# Editing a nanobody against a MoaD family protein

The target is a MoaD family protein from Methanosarcinaceae: MANVKVKLFANLREIAQTSSLSLTGDSVKEVLLSLTEQYPALKELVFEAGTDAKLCGYINVFLNGNNIKHMEGLETVLSDDDELGIFPPVSGG

The starting nanobody, numbered sequentially along the chain: QVQLVESGGGLVQAGGSLRLSCAASGSISSSDDYGWYRQAPGKQRELVAAIVSSEITYYADSVKGRFTISRDNAKNTVYLQMNSLKPGDTAVYYCNLQQNRGETLPDYWGQGTQVTVSS

Backbone model:
Amino acid sequence: MANVKVKLFANLREIAQTSSLSLTGDSVKEVLLSLTEQYPALKELVFEAGTDAKLCGYINVFLNGNNIKHMEGLETVLSDDDELGIFPPVSGG
Amino acid sequence: QVQLVESGGGLVQAGGSLRLSCAASGSISSSDDYGWYRQAPGKQRELVAAIVSSEITYYADSVKGRFTISRDNAKNTVYLQMNSLKPGDTAVYYCNLQQNRGETLPDYWGQGTQVTVSS
Repeated sequence: MANVKVKLFANLREIAQTSSLSLTGDSVKEVLLSLTEQYPALKELVFEAGTDAKLCGYINVFLNGNNIKHMEGLETVLSDDDELGIFPPVSGG
Repeated sequence: QVQLVESGGGLVQAGGSLRLSCAASGSISSSDDYGWYRQAPGKQRELVAAIVSSEITYYADSVKGRFTISRDNAKNTVYLQMNSLKPGDTAVYYCNLQQNRGETLPDYWGQGTQVTVSS
């Protein structure tokens, strides 16, 4: 399993009470499941309601600065020292 | 406390270039993360570009390859170089700073600068 840095932006930081954390997983999905298990209030911001299979349509997840929608999405394979950046929709705008 | 002041907006013809600047003052750290967001009339505010303290950059699909975010920590300033501008880039552009320290992890926003791209 890869050890990755998860960088949180906007209100995601307030929910997790941190701007970054380290998680492990072989895929983006596994890491995001670990994140939302550790911080359940993030689950409905990250995943569509009632499923762990689809990202919310307005969330942006980047692997090392590249949006995963142009890769393998949730099935994108991770390597050690990868960085996931998670940007939610911005309130007020 | 932090204040952000954007500058460099204006009217430009399609295909042209502009360089936005955002000067930060107050309790600034090199560990802070910067971003540019934009809002067109009748649309939601969207990410344009972000640069984190580790120098990793993030770009919206609509601007990747045309816009470049950079930072000068000695001047506490972040820049957005906008090339090959299109009418769809017309918006108010906002600078954002996120602090990665303290209990509240606050966000700061500038007042915005208007960019208008004429066809």

All structures and outcomes here come from computation, not from experiment.

## CDR2 and CDR3 contacts

Round 1 makes I56R in CDR2, and the edit raises predicted affinity. The binder's isoleucine only rests against the target's E83. Arginine forms a salt bridge with that acid and also reaches the target's N64, lying against it and hydrogen bonding to its backbone. A long, positive side chain appears to suit this polar spot. In CDR3, N100 gains a hydrogen bond to the target's R13 while Q98 slips off its F9. The I56R design becomes the incumbent.

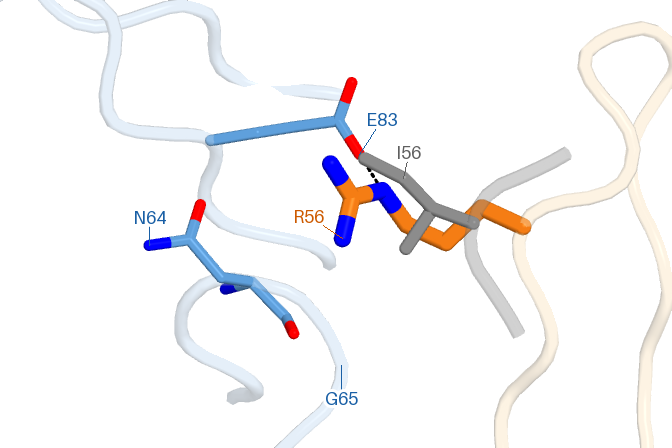
I56R beside the target's N64, G65 and E83, with the old side chain in gray, the new one in orange and target residues in blue. Dashes in these pictures mark polar contacts in a single prediction; only those that persist from model to model count as bonds in the text.

In round 2, the model says N100T strengthens the interface. This CDR3 residue gives up its hydrogen bond to the target's R13 but stays against S19, and the binder's Q98 regains contact with the target's F9. The compact threonine may let the loop settle better. N100T joins I56R in the incumbent.

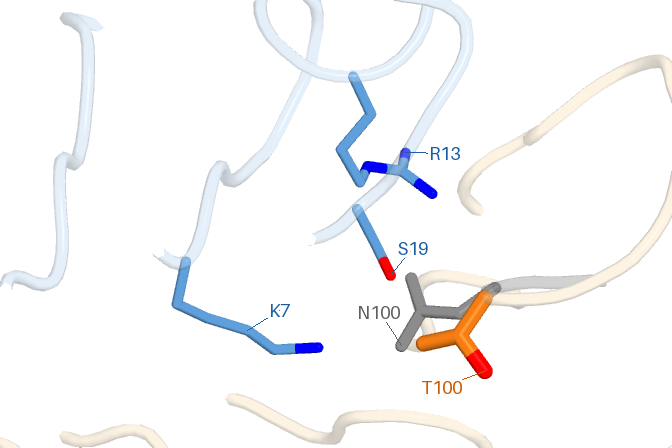
N100T with the target's K7, R13 and S19.

## The CDR2 strand and its neighbors

Round 3 tries Y58N, and modeling suggests the binder loses a great deal of affinity. In the incumbent, this CDR2 tyrosine spreads across the target's F9, F62, G65, G85 and F87 and hydrogen bonds to E83. With asparagine, the model cannot place the binder reliably, so there are no new contacts to read. A small amide is probably a poor substitute for a ring on so aromatic a surface.

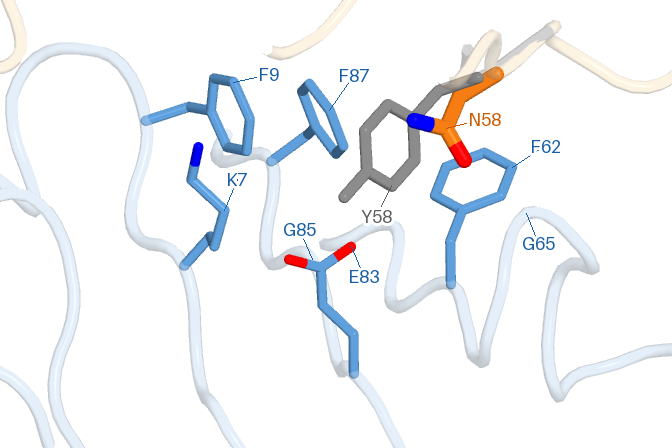
Y58N with the target's K7, F9, F62, G65, E83, G85 and F87.

Round 4 is the reversion R56I, which seems to diminish affinity in the model. Isoleucine still touches the target's N64 and E83, but the salt bridge and the hydrogen bond to the backbone disappear, and the binder's Y58 loses the target's F9. As in round 1, arginine's polar interactions appear to add something beyond filling space, so R56 stays.

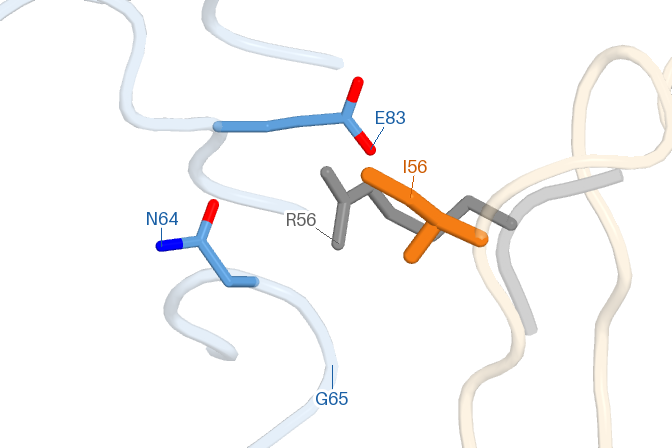
R56I with the target's N64, G65 and E83.

Round 5 brings Y59W, and the predicted complex is likely looser than the incumbent's. This CDR2 tyrosine only grazes the target's F62, and tryptophan merely adds a glancing contact with G65. The larger ring finds little to bury, though the contacts do not explain why it does worse.

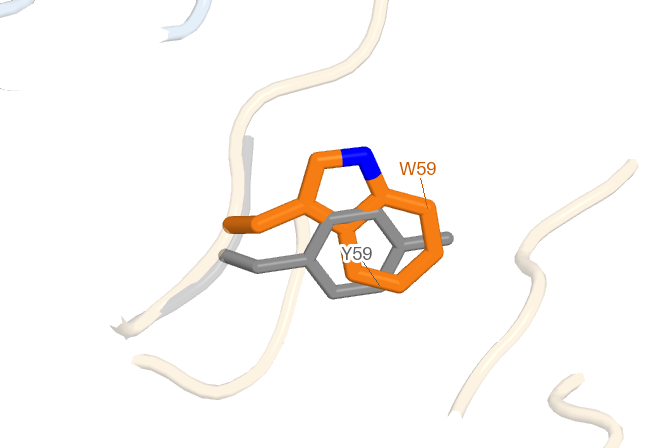
Y59W, with no target residue near enough to be drawn.

## CDR2 and the CDR3 glutamine

In round 6, grafting R56E+Q98Y onto the incumbent greatly loosens its predicted grip. No trustworthy arrangement of the complex emerges. Glutamate replaces the partner of the target's E83 with a like charge, which could repel it. Tyrosine replaces a CDR3 glutamine that lies against the target's F9 and R13 and hydrogen bonds to R13 and the A10 backbone. This round cannot divide the blame between them.

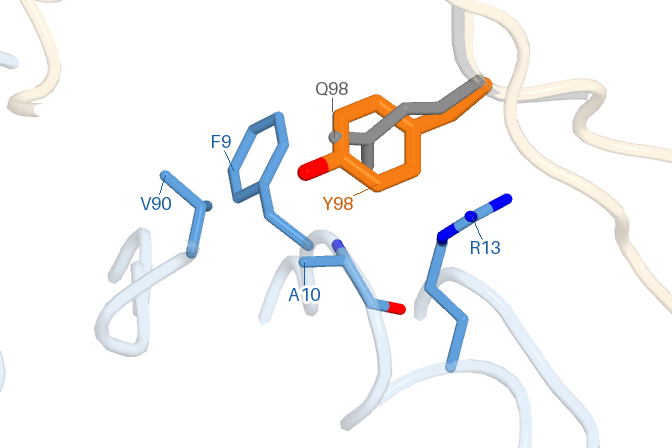
Q98Y, from the variant overlaid on the earlier design's pose, with the target's F9, A10, R13 and V90.

Here is what R56N does in round 7: it sharply lowers predicted affinity. Asparagine hydrogen bonds to the target's E83 but has no charge for a salt bridge, and it no longer reaches N64. The binder also shifts on the target, and its V52 loses contact with the target's K7. A short, neutral polar group seems unable to stand in for arginine.

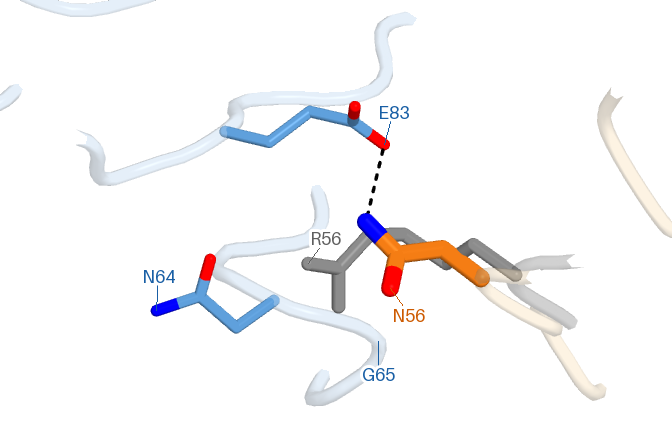
R56N with the target's N64, G65 and E83.

For round 8, the model says Q98N weakens the interface substantially. Asparagine carries the same amide as glutamine on a chain one carbon shorter. It keeps the hydrogen bond to the target's A10 backbone and still touches R13, but loses both the hydrogen bond to R13 and the contact with F9. Glutamine's extra reach probably lets it serve all these neighbors at once.

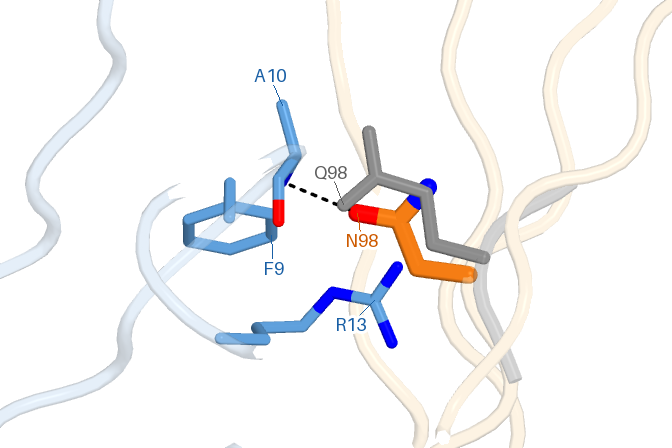
Q98N with the target's F9, A10 and R13.

Round 9 introduces T57L in CDR2, and modeling suggests the binder loses affinity. Threonine and leucine both just brush the target's G65, while farther away the binder's Q98 comes off the target's F9. The effect may be indirect, since threonine generally favors strand geometry, but the local contacts offer no clear cause.

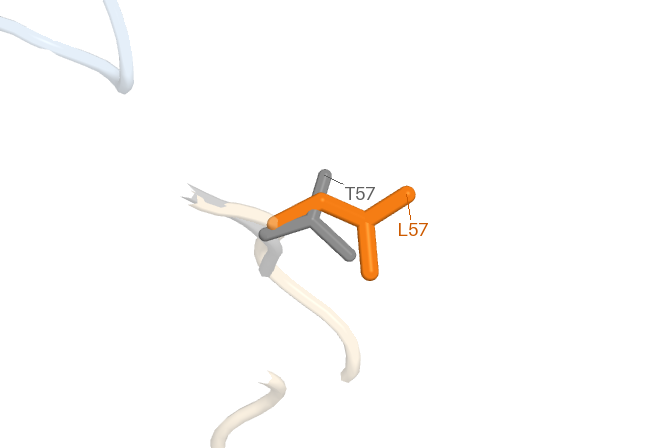
T57L, with no target residue close enough to appear.

In round 10, R56Y seems to diminish modeled affinity severely. Tyrosine is long enough to lie against the target's N64 and E83, and even hydrogen bonds to N64. The salt bridge is gone, however, and the binder's Y58 loses the target's F9. Charge likely matters here, but it cannot be the whole story, because the equally neutral isoleucine costs less than tyrosine or asparagine.

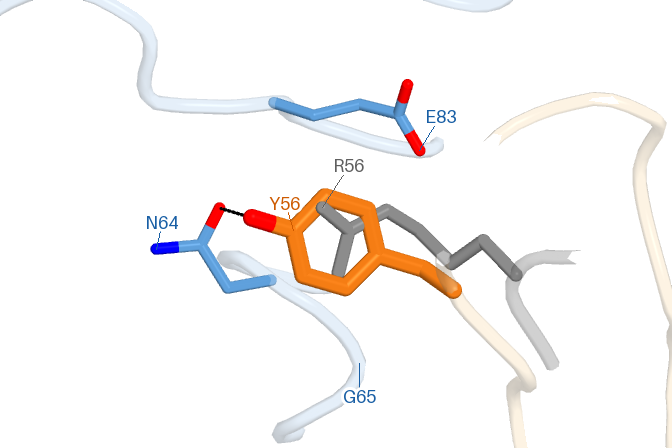
R56Y with the target's N64, G65 and E83.

## CDR1 and CDR3

Round 11 makes D33E in CDR1, and the predicted complex is likely far looser than the incumbent's. Aspartate forms a salt bridge with the target's K7 and sits against F9. Glutamate preserves the salt bridge but leaves F9, as does the binder's Y58. Keeping the charge is not enough, perhaps because the longer chain disturbs the fit around that phenylalanine.

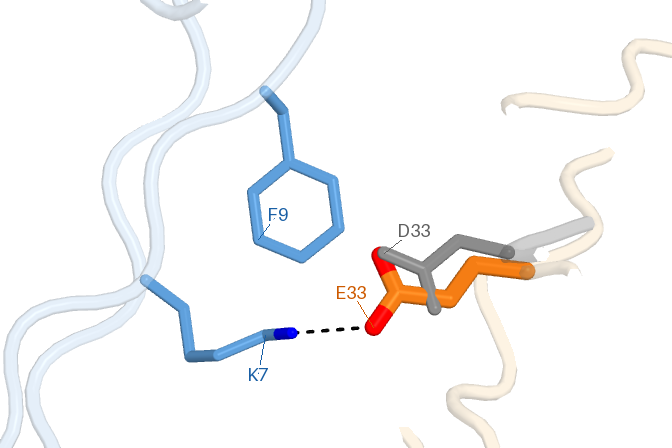
D33E with the target's K7 and F9.

In round 12, adding Q99R+P106Q to the incumbent loosens its predicted grip. Position 99 hydrogen bonds to the target's R13 through its own backbone, so arginine simply inherits that bond. Position 106 skims R13 as proline, and R13 and E14 as glutamine. These small changes do not account for the result. Added positive charge near R13 or a floppier CDR3 could contribute, but neither edit is tested alone.

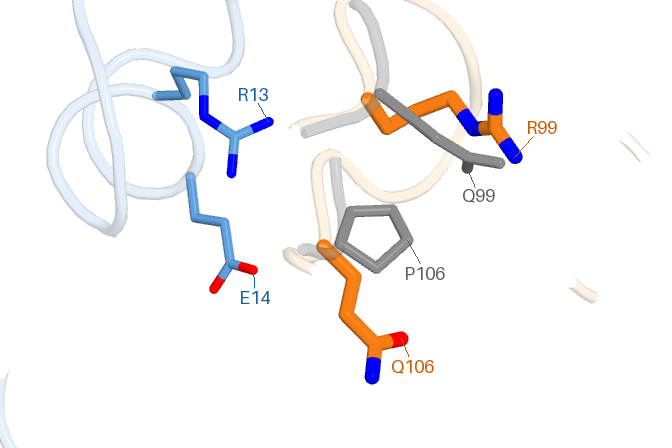
Q99R+P106Q with the target's R13 and E14.

Round 13 combines L105T+D107V in CDR3, which lowers predicted affinity by a wide margin. Threonine still touches the target's R13 and T18 and has a hydrogen bond to the R13 backbone, but misses Q17, which leucine reaches. Valine drops aspartate's salt bridge with R13 and only grazes A10 and E14.

Other contacts rearrange too. The binder's D33 picks up a salt bridge with R13, its R45 makes a backbone hydrogen bond with the target's V90, and its T100 trades packing for a hydrogen bond at S19. Its Q99 loses the bond to R13. The new interactions apparently fail to compensate, and either edit could be responsible.

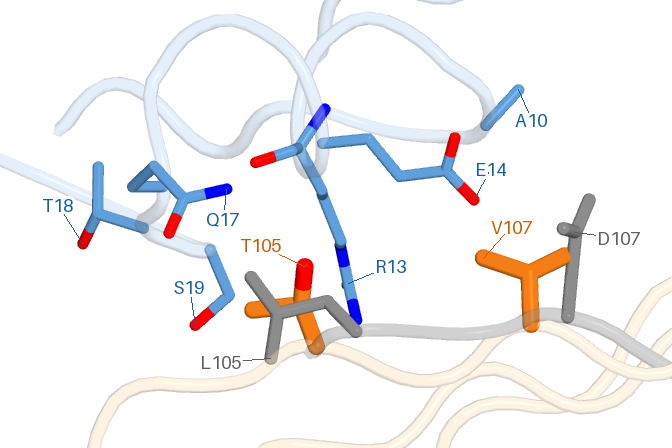
L105T+D107V with the target's A10, R13, E14, Q17, T18 and S19.

Round 14 tests Q98Y alone, and the model says it weakens the interface. The ring lies against the target's F9, A10 and R13 but makes none of glutamine's hydrogen bonds. Together with the costlier Q98N, this suggests the position needs both reach and a well-placed amide. The milder loss here also implies that R56E contributes to the collapse in round 6.

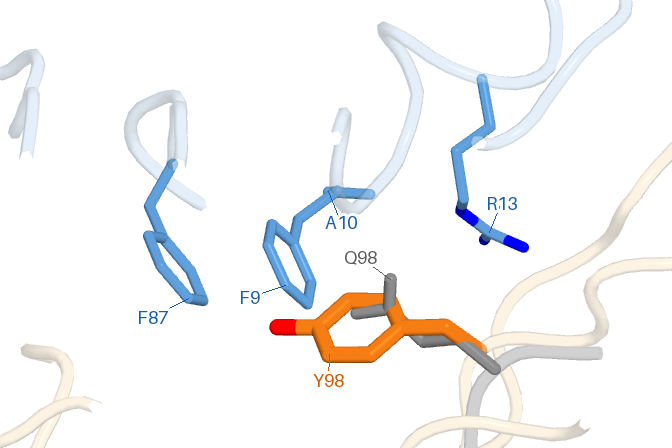
Q98Y with the target's F9, A10, R13 and F87.

With D33T+D107N in round 15, modeling suggests the binder loses much of its affinity. Threonine stays against the target's F9 but cannot form the salt bridge with K7. Asparagine gives up the salt bridge with R13 and hardly touches R13 or E14. The binder's V52, Y58 and Q98 also lose contact with the target's K7, G85 and F9, respectively. Gains at the binder's R45, D61 and P106 do not appear to offset this. Removing both acids is a plausible cause, though their shares are unknown.

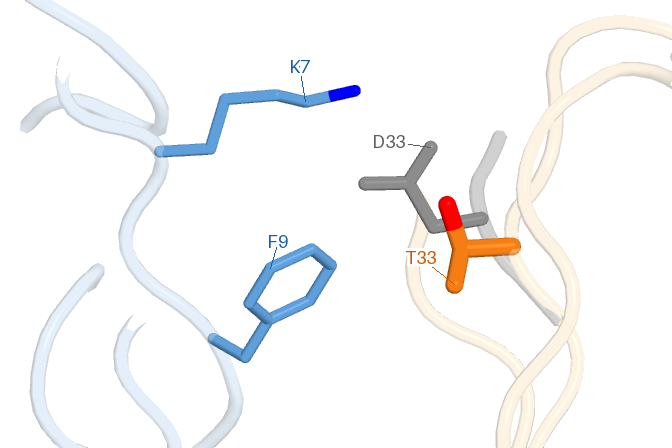
D33T with the target's K7 and F9.

## The target's aromatic face and R13

Round 16 tries Y58L, which seems to diminish modeled affinity greatly. Leucine keeps the target's F62 and F87 but misses F9, G65 and G85, and cannot hydrogen bond to E83. The binder's V52, R56 and L105 lose contacts as well. Since asparagine also fares badly, the site probably wants tyrosine's combination of a broad ring and a polar tip.

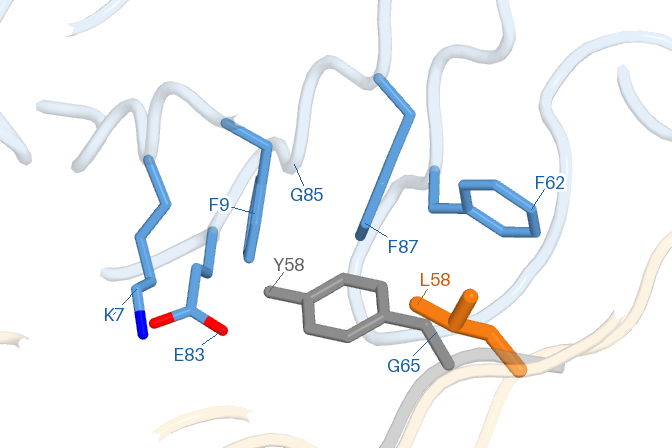
Y58L with the target's K7, F9, F62, G65, E83, G85 and F87.

Round 17 pairs A50F+Y58L, and the predicted complex is likely much looser than the incumbent's. In CDR2, A50 touches only the target's F87, whereas phenylalanine also reaches F9. L58 is again limited to F62 and F87, and the binder's R56 again loses its packing against the target's E83. A ring at position 50 does not appear to make up for the missing tyrosine.

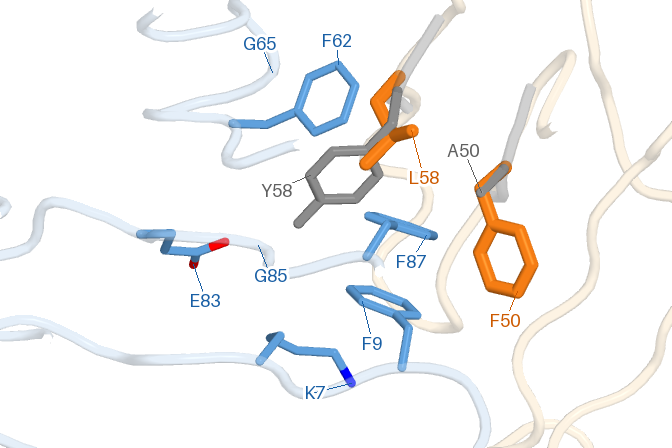
A50F+Y58L with the target's K7, F9, F62, G65, E83, G85 and F87.

In round 18, grafting A50F+D107T onto the incumbent improves its predicted grip. F50 spans the target's F9 and F87, this time with the binder's Y58 in place. T107 exchanges aspartate's salt bridge with the target's R13 for a hydrogen bond, a link that neither valine nor asparagine makes in earlier rounds. Fuller aromatic packing with a polar hold on R13 could explain the gain, but neither edit is isolated. Both are carried forward.

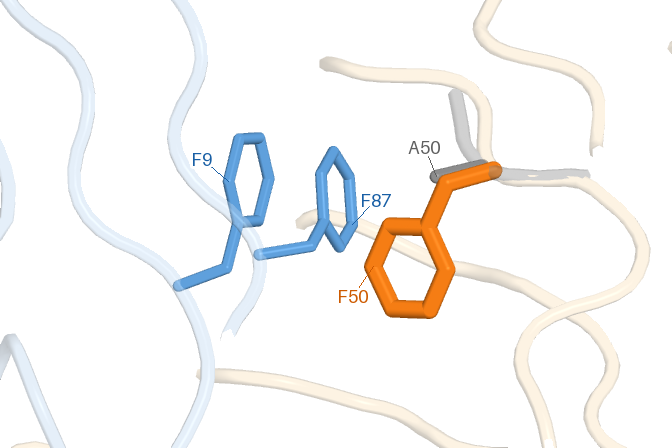
A50F with the target's F9 and F87.

## What the target wants

The best design carries A50F+I56R+N100T+D107T. It is predicted to bind far better than the starting nanobody, and its interface is modeled with confidence.

Its sequence is: QVQLVESGGGLVQAGGSLRLSCAASGSISSSDDYGWYRQAPGKQRELVAFIVSSERTYYADSVKGRFTISRDNAKNTVYLQMNSLKPGDTAVYYCNLQQTRGETLPTYWGQGTQVTVSS

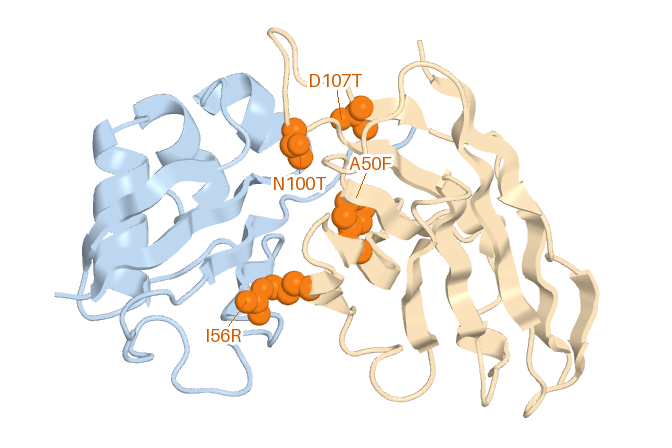
The final complex, with the target in pale blue, the binder in pale orange and side chains that differ from the start as orange spheres.

The predictions favor broad coverage of the target's F9, F62 and F87, with tyrosine at binder position 58 and, in the best design, phenylalanine at 50. Around that patch they favor opposite charges of the proper length: arginine at 56 for the target's E83, and aspartate at 33 for its K7.

In CDR3, they favor glutamine at 98 to link the target's F9, A10 and R13, and threonine at 100 against S19. Leucine at 105 and a side chain at 107 that bonds to R13 complete the best loop, although those positions change only in paired edits. The binder's Y37, L47, V52, D61, K64 and W109 also contact the target but go untested.

The predictions argue against shrinking the binder's Y58, removing the positive charge at 56, lengthening D33, or giving Q98 a shorter amide or a ring. Extra bulk at 57 or 59, where the target is almost out of reach, is also predicted to weaken binding.